The target is ribosome-binding factor A from a Marinimicrobia bacterium.

Target sequence: MVKLNTKPFARSERVEQQVLKTINQILLKDLDLRKYGFLTFSDVKMTSDLKHANLFYSIINPTKDLKIINKELNLLVPTFRKYLSMSLKLRSTPTLKFIYDDSFEQFQKINELMKKID

Starting nanobody, numbered sequentially like the target: DVQLVESGGGLVQPGGSLRLSCAASESISSFGFMAWYRQGPGEQRELVAVILSSEYKLYADSVKGRFTISRDNAKNMVYLLMSNLRPEDTAVYYCNRRSRSPWGQGTQVTVSS

Predicted complex (target, then binder):
């Protein structure tokens, strides 16, 4: 039996991949957020109608309280929407919400424990 | 689903070197980061090194100056070059692209005389 991988991604998955790539490119080219630490986007989840997007981000060595960083990032939604619409040429730019992803949070705690044991 | 496969582990003497490889089943150029973790006997998994899409690199203090993370987007590979290995580096090493992705089987590194 020949299994062909001809099924398309769900439309939301294709757009999620495009948004993730684009939003990380915006950090490299258009908007410098290094004042918050080393910030990167780890994932994008959109509603099936593509009207709403959750942007997951992680930070290494945050410079401020994470709640303050999240509040300030969410004030930048109009700026991000502008860059995103220019880059992706979407008919309608989704609403954005920035959600902290704690992928690196365990890094500091685990490493500090290992240092103290030494 | 991105599949990540670790390889390159083995048995080495203290002071030796190994190069670990992480092969990805699809393009890694869109990932926000790639990371190496390790888990020693009876220990919790710890983050060893991370490389961001910006090419910024971060290392655990225990491996700074001895380990180097790198990536080759054309080959969909991430590497960990380990030098001046010590017995405490003995662990199963894993690569991952985010904390919620499934862990692979890892690759065993054993540093023993």
């Amino acid at each position: 039996m020949v299994k062909l991988n001809t099924k398309p991604f769900a439309r939301s998955e294709r757009v999620e991949q495009q948004v993730l790539k684009t939003i990380n490119q915006i950090l490299l080219k258009d908007l410098d957020l290094r004042k918050y630490g080393f910030l990167t986007f780890s994932d994008v989840k959109m509603t099936s109608d593509l009207k709403h997007a959750n942007l997951f981000y992680s930070i290494i060595n945050p410079t401020k309280d994470l709640k303050i960083i999240n509040k300030e990032l969410n004030l930048l939604v109009p700026t991000f929407r502008k860059y995103l619409s220019m880059s992706l040429k979407l008919r309608s730019t989704p609403t954005l919400k920035f959600i902290y992803d704690d992928s690196f949070e365990q890094f500091q705690k685990i490493n500090e424990l290992m240092k103290k044991i030494d | 689903d991105v599949q990540l496969v670790e390889s390159g582990g083995g048995l080495v003497q203290p002071g030796g070197s190994l190069r670990l490889s992480c092969a990805a089943s699809e393009s890694i150029s869109s990932f926000g980061f790639m990371a190496w973790y390790r888990q020693g006997p009876g220990e919790q998994r710890e983050l060893v090194a991370v490389i961001l899409s910006s090419e910024y690199k971060l290392y655990a203090d225990s491996v700074k100056g001895r380990f180097t993370i790198s990536r080759d987007n054309a080959k969909n590979m991430v590497y960990l070059l380990m030098s001046n290995l010590r017995p405490e580096d003995t662990a199963v090493y894993y690569c991952n692209r985010r904390s919620r992705s499934p862990w692979g089987q890892g690759t065993q590194v054993t540093v023993s005389s």

All structures and effects described here are a model's predictions, plausible but untested by experiment.

Trial 1 is G32S+L52M, and for this variant the predicted affinity declines sharply. In the starting binder, G32 in CDR1 makes a backbone hydrogen bond to target T40, while L52 in CDR2 rests against target I60 and F104. The variant has no reliable pose, so the contacts cannot show which mutation is responsible.

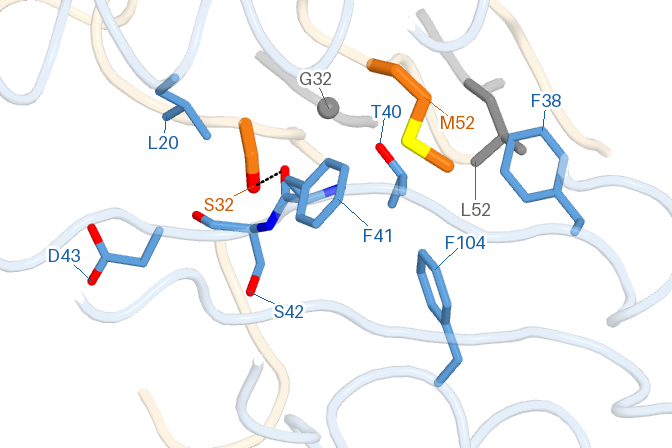
G32S+L52M near target T40, F41 and F104, with old side chains in gray, new ones in orange and target residues in blue. Each close-up shows one of several predicted models, with close polar atoms joined by dashes; the discussion ignores those that don't recur across predictions.

In trial 2, F33P+Y56H+R97K makes predicted binding much weaker. Binder F33 lies against target S103 and F104, Y56 against target F38, and R97 in CDR3 only grazes target S42. Proline removes one aromatic ring and histidine makes another smaller and more polar, which may leave too little to cover the target's phenylalanines. The model cannot place the variant with confidence.

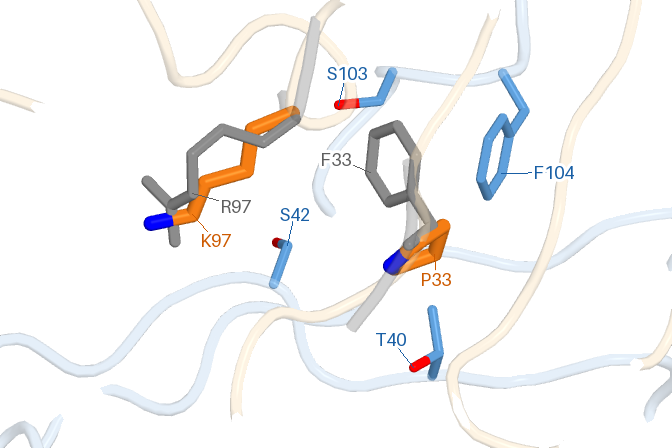
F33P and R97K, laid onto the earlier design's pose, near target S42, S103 and F104.

In trial 3, binding by the G32Q+S53L+Y56N variant is predicted to trail far behind that of the best design so far, still the starting nanobody. Glutamine adds bulk where the binder's backbone meets target T40, leucine replaces a serine that brushes target N24 and T40, and asparagine removes the ring next to target F38. No dependable pose emerges to separate these effects.

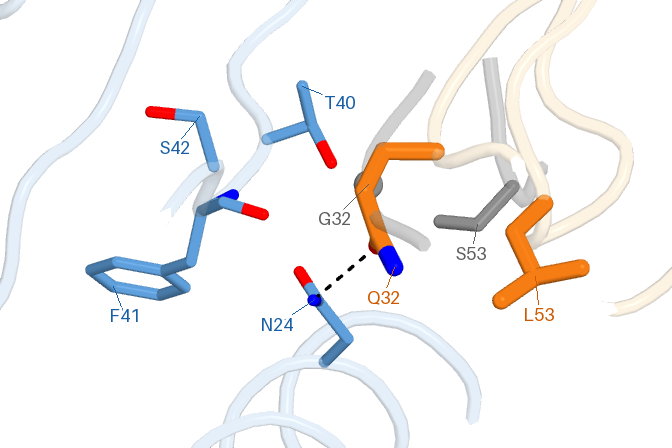
G32Q and S53L near target N24, T40 and F41.

Trial 4 modifies the binder through Y56F+Y59W, and its predicted affinity holds about steady. The pose shifts, but the new phenylalanine sits against target F38 as the tyrosine did, suggesting that the hydroxyl is dispensable. Binder Y59 only skims target F107, and W59 finds no lasting contact. The starting design stays.

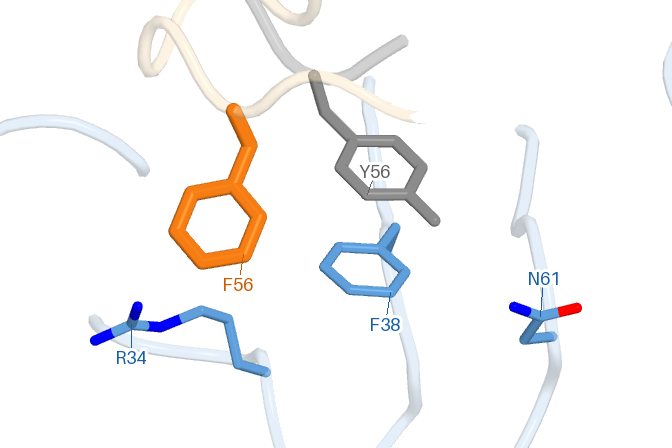
Y56F near target R34, F38 and N61.

Trial 5 is S53P+L58Y+R98M, for which the computed affinity declines. Methionine cannot replace the salt bridge from binder R98 to target D43. Tyrosine brings a hydroxyl to where L58 meets the nonpolar target residues I60 and F107, and proline constrains the CDR2 backbone. Any of these could be costly, but the pose is too uncertain to tell.

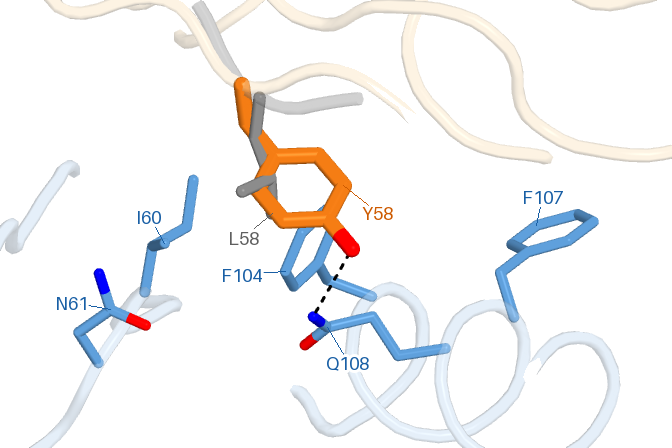
L58Y near target I60, F104 and F107.

In trial 6, Y56K+L58F makes predicted binding stronger. Binder K56 keeps the contact with target F38, presumably through its long carbon chain. F58 lies against target F38 and I60, where leucine met I60 and F107, so a ring may suit this hydrophobic patch. Nearby, binder F33 gains target T40 and V50 gains I60, while L52 loses I60 and F104. The benefit belongs to the pair, and both mutations are carried forward.

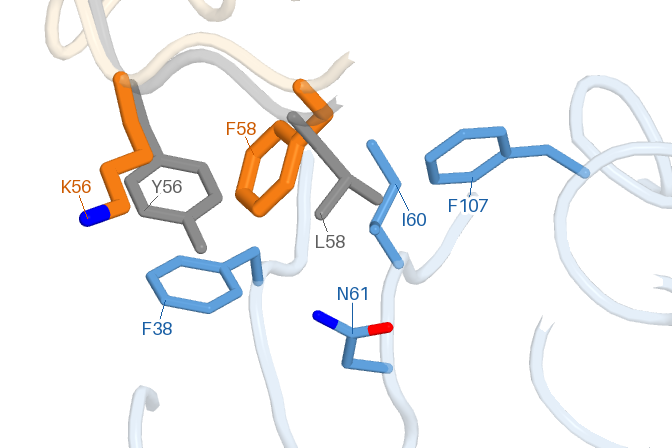
Y56K+L58F near target F38, I60 and F107.

In trial 7, modelled binding by the G32P+F33L+L52F variant falls well short of the best design so far. Before the change, binder G32 hydrogen-bonds to target T40, L52 rests on that same threonine, and F33 spans target T40, S103 and F104. Leucine may be a poor substitute for that broad ring, but with three mutations and no trustworthy pose, this is only a guess.

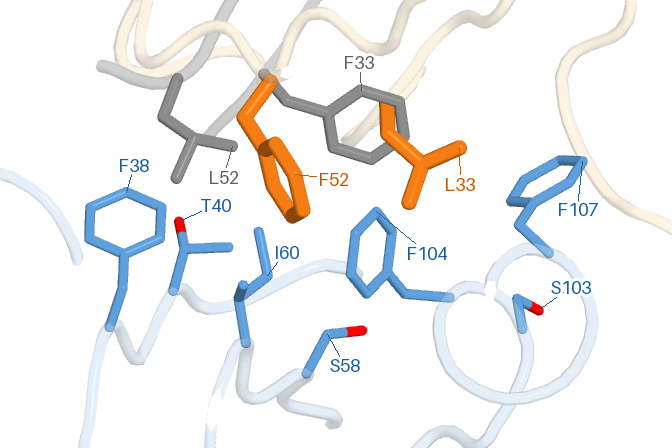
F33L and L52F near target T40, I60, S103 and F104.

Trial 8 modifies the binder through S30W+G32P+S99K, and its predicted affinity rises greatly. The pose shifts. In CDR1, W30 keeps the serine's contact with target K21 and its backbone hydrogen bond to N24, and also reaches L20. P32 retains the backbone bond to target T40 and adds contacts with L20 and N24. Both place more nonpolar surface against the target's helix.

In CDR3, binder S99 was anchored to target S103. K99 instead pairs backbone to backbone with target S42, lies along S42, D43 and D101, and forms a salt bridge with D101, a good chemical match for this acidic region. Binder F33 moves from target T40 to S42, V50 loses I60, and framework L47 gains contact and a backbone hydrogen bond with target Q106. All three mutations are kept. Proline at 32, also present in trial 7, is evidently acceptable in this setting.

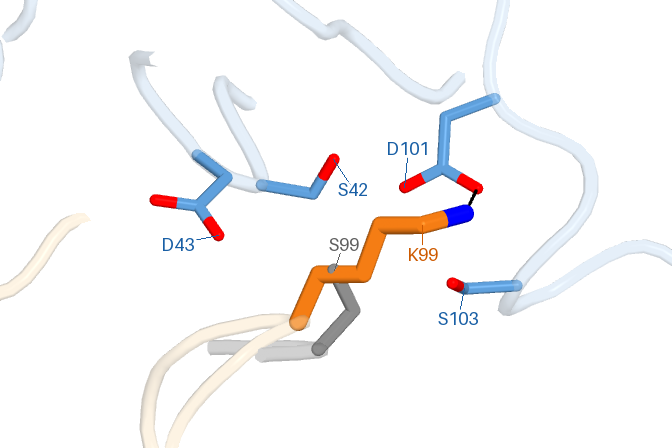
S99K, with the old binder laid onto the new pose, near target S42, D43, D101 and S103.

Trial 9 is L52F+S53L+Y59L, and for this variant the predicted affinity improves. Binder L52 rested only on target T40, whereas F52 reaches F38, T40, I60 and F104, apparently filling the space among them. L53 gives up the serine's hydrogen bond to target N24 but stays against L28, a natural partner for leucine. Position 59 still just skims target F107.

Binder K99 gains contact with target F56, while W30 and P32 lose their backbone bonds to target N24 and T40. The added packing seems to outweigh the lost hydrogen bonds, and this becomes the best design so far. L52F and S53L each appeared earlier in a poorer variant, a reminder that a combined result says little about any single member.

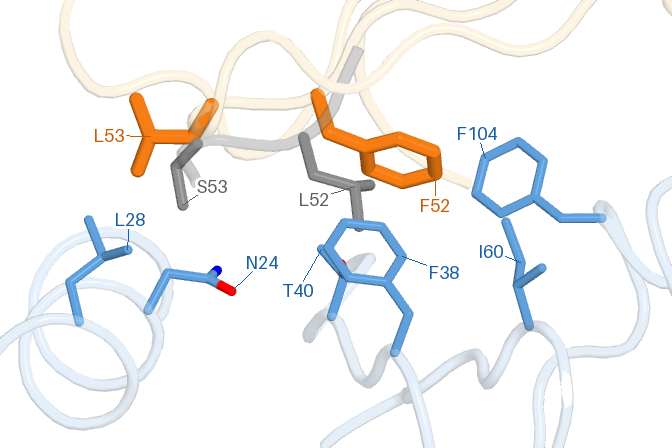
L52F and S53L near target L28, F38, T40, I60 and F104.

In trial 10, W30S+F52L+L59Y makes predicted binding much weaker. Binder W30 covers target Q17, L20 and K21, but serine retains only K21. Leucine at 52 holds on to target F38, T40 and F104 and loses I60, while position 59 remains marginal. Binder P32 recovers its backbone bond to target T40, but K99 loses target F56 and R100 moves away from target K45. Shrinking two aromatic side chains is the likeliest cause of the drop.

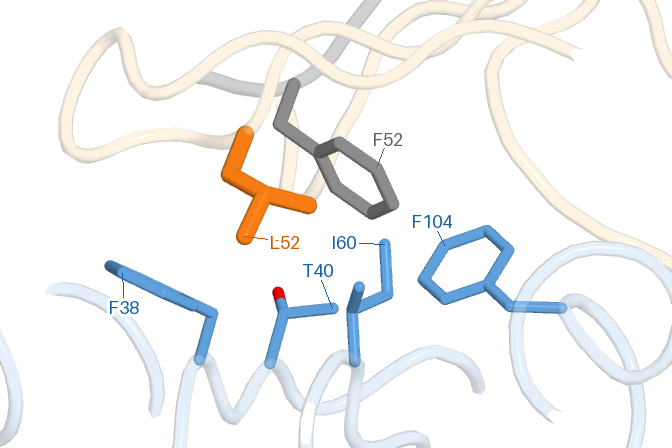
F52L near target F38, T40, I60 and F104.

In trial 11, binding by the W30S+F52P+L59Y variant is computed to lag far behind that of the best design so far. This differs from trial 10 only in having proline at binder position 52, and now the model finds no convincing pose. Proline probably cannot reach across target F38, T40, I60 and F104, and it may also distort CDR2.

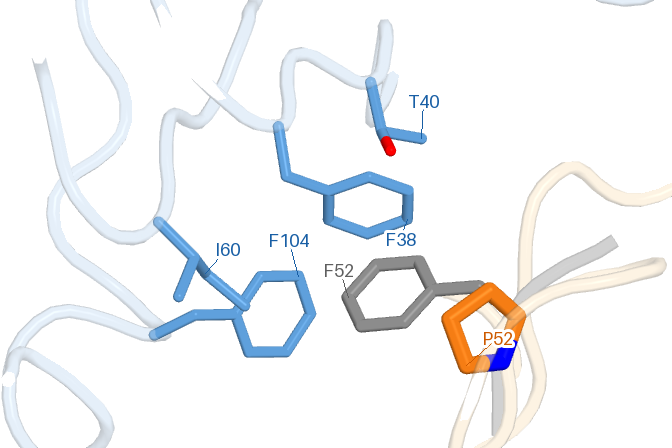
F52P, laid onto the earlier design's pose, near target F38, T40, I60 and F104.

Trial 12 modifies the binder through K57I+L59Y, and its predicted affinity is essentially unchanged. Neither lysine nor isoleucine at 57 has a steady contact with the target, and tyrosine at 59 grazes target F107 as leucine does. The variant is not adopted, but it suggests that L59Y contributes little to the losses in trials 10 and 11.

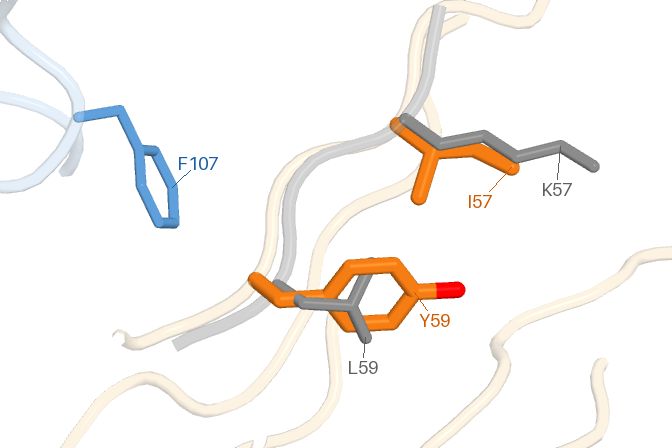
K57I+L59Y with target F107.

Trial 13 is W30S+F58L+L59Y, for which the modelled affinity declines steeply. The mutations remove the tryptophan from the target's helix and the binder's F58 ring from target F38, I60 and F107. No reliable pose remains. Since W30S also features in trials 10 and 11, the cost of F58L itself is unknown.

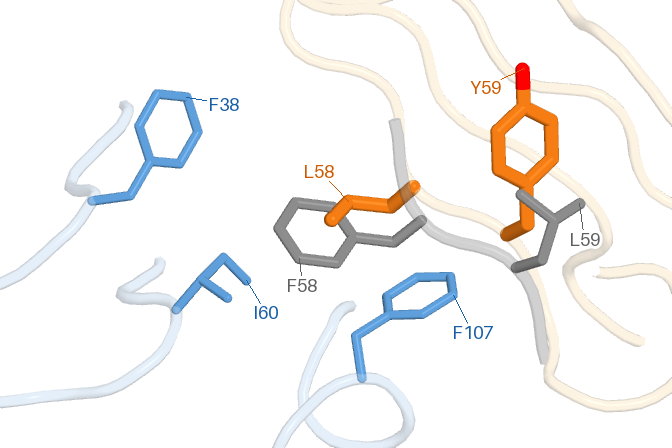
F58L and L59Y near target F38, I60 and F107.

In trial 14, P32G+L59Y+K99S makes predicted binding far weaker. Glycine makes backbone hydrogen bonds to target T40 and F41 but gives up the proline's packing on L20 and N24. Serine at 99 returns to target S103, losing the salt bridge to D101, the backbone pairing with S42 and the contacts with D43 and F56. Binder R100 also loses its salt bridge to target E16 and its hold on D43, and R98 comes close to the like charge of target K45. The new hydrogen bonds and an added contact between binder L53 and target N24 apparently cannot compensate, although W30 is still present.

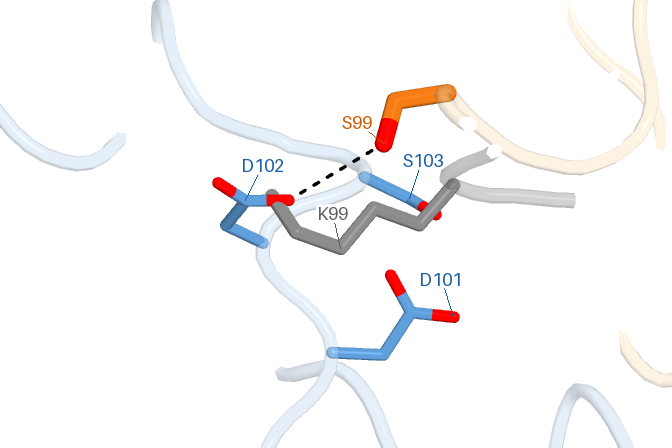
K99S, with the old binder laid onto the new pose, near target D101, D102 and S103.

In trial 15, predicted binding by the F33R+F52N+L59I variant is far below that of the best design so far. Binder F33 sits against target S42 and F104, and F52 shares F104 while also covering F38, T40 and I60. Charged arginine and polar asparagine are probably poor matches for this largely hydrophobic surface, whereas position 59 hardly engages the target. The variant's pose is too uncertain to check this.

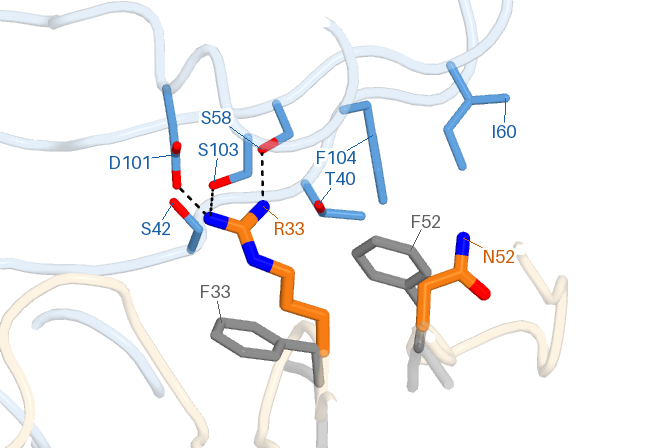
F33R and F52N near target T40, S42, I60 and F104.

Trial 16 modifies the binder through F33V+S54N+R100K, and its predicted affinity falls sharply. V33 still touches target S42 and F104, though with a smaller side chain, and position 54 only brushes target F38 either way. The larger change is at binder position 100. Arginine forms salt bridges with target E16 and D43 and hydrogen bonds involving D43 and the V44 backbone, despite the nearby positive charge of K45. Lysine makes no steady contact.

Binder K99 also leaves target S42, D43 and F56 for D102 and S103, while R98 picks up a salt bridge with target D101. Arginine's broad guanidinium group may hold CDR3 in a way that charge alone cannot, although F33V could share the blame.

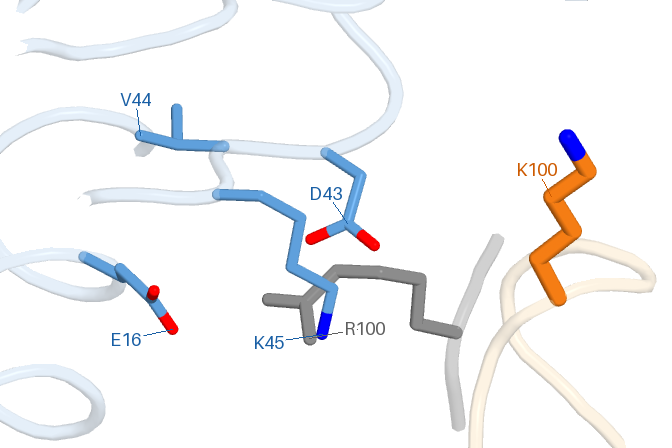
R100K near target E16, D43, V44 and K45.

The best design overall is that of trial 9, S30W+G32P+L52F+S53L+Y56K+L58F+Y59L+S99K. It has a confidently modelled interface and is predicted to bind far better than the starting nanobody.

Final sequence: DVQLVESGGGLVQPGGSLRLSCAASESISWFPFMAWYRQGPGEQRELVAVIFLSEKKFLADSVKGRFTISRDNAKNMVYLLMSNLRPEDTAVYYCNRRKRSPWGQGTQVTVSS

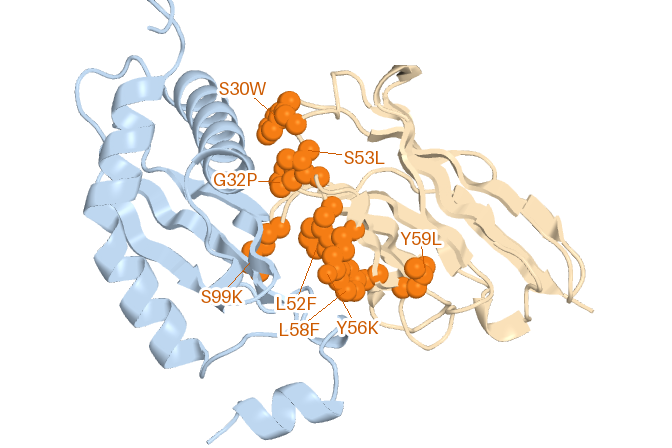
The whole final complex, with the target in pale blue, the binder in pale orange and side chains that differ from the start as orange spheres.

Against this target, the predictions favor broad nonpolar cover of F38, I60, F104 and F107, supplied by binder phenylalanines at 33, 52 and 58 with support from L47 and V50. At the edge of that patch, binder position 56 accepts an aromatic ring or lysine against target F38, and L53 meets target L28. Along the target's helix from Q17 to N24, they favor a large aromatic at binder position 30 together with proline at 32.

The target's acidic E16, D43 and D101 call for long, positive side chains in CDR3: arginine at 98, lysine at 99 and apparently arginine in particular at 100, with R97 adding a hydrogen bond to target Q17. Binder positions 57 and 59 seem to offer little. The changes to avoid are shrinking the aromatics at 30, 33, 52 and 58, putting polar residues against the hydrophobic patch, and shortening or neutralizing the basic residues of CDR3, bearing in mind that each was tried only alongside other mutations.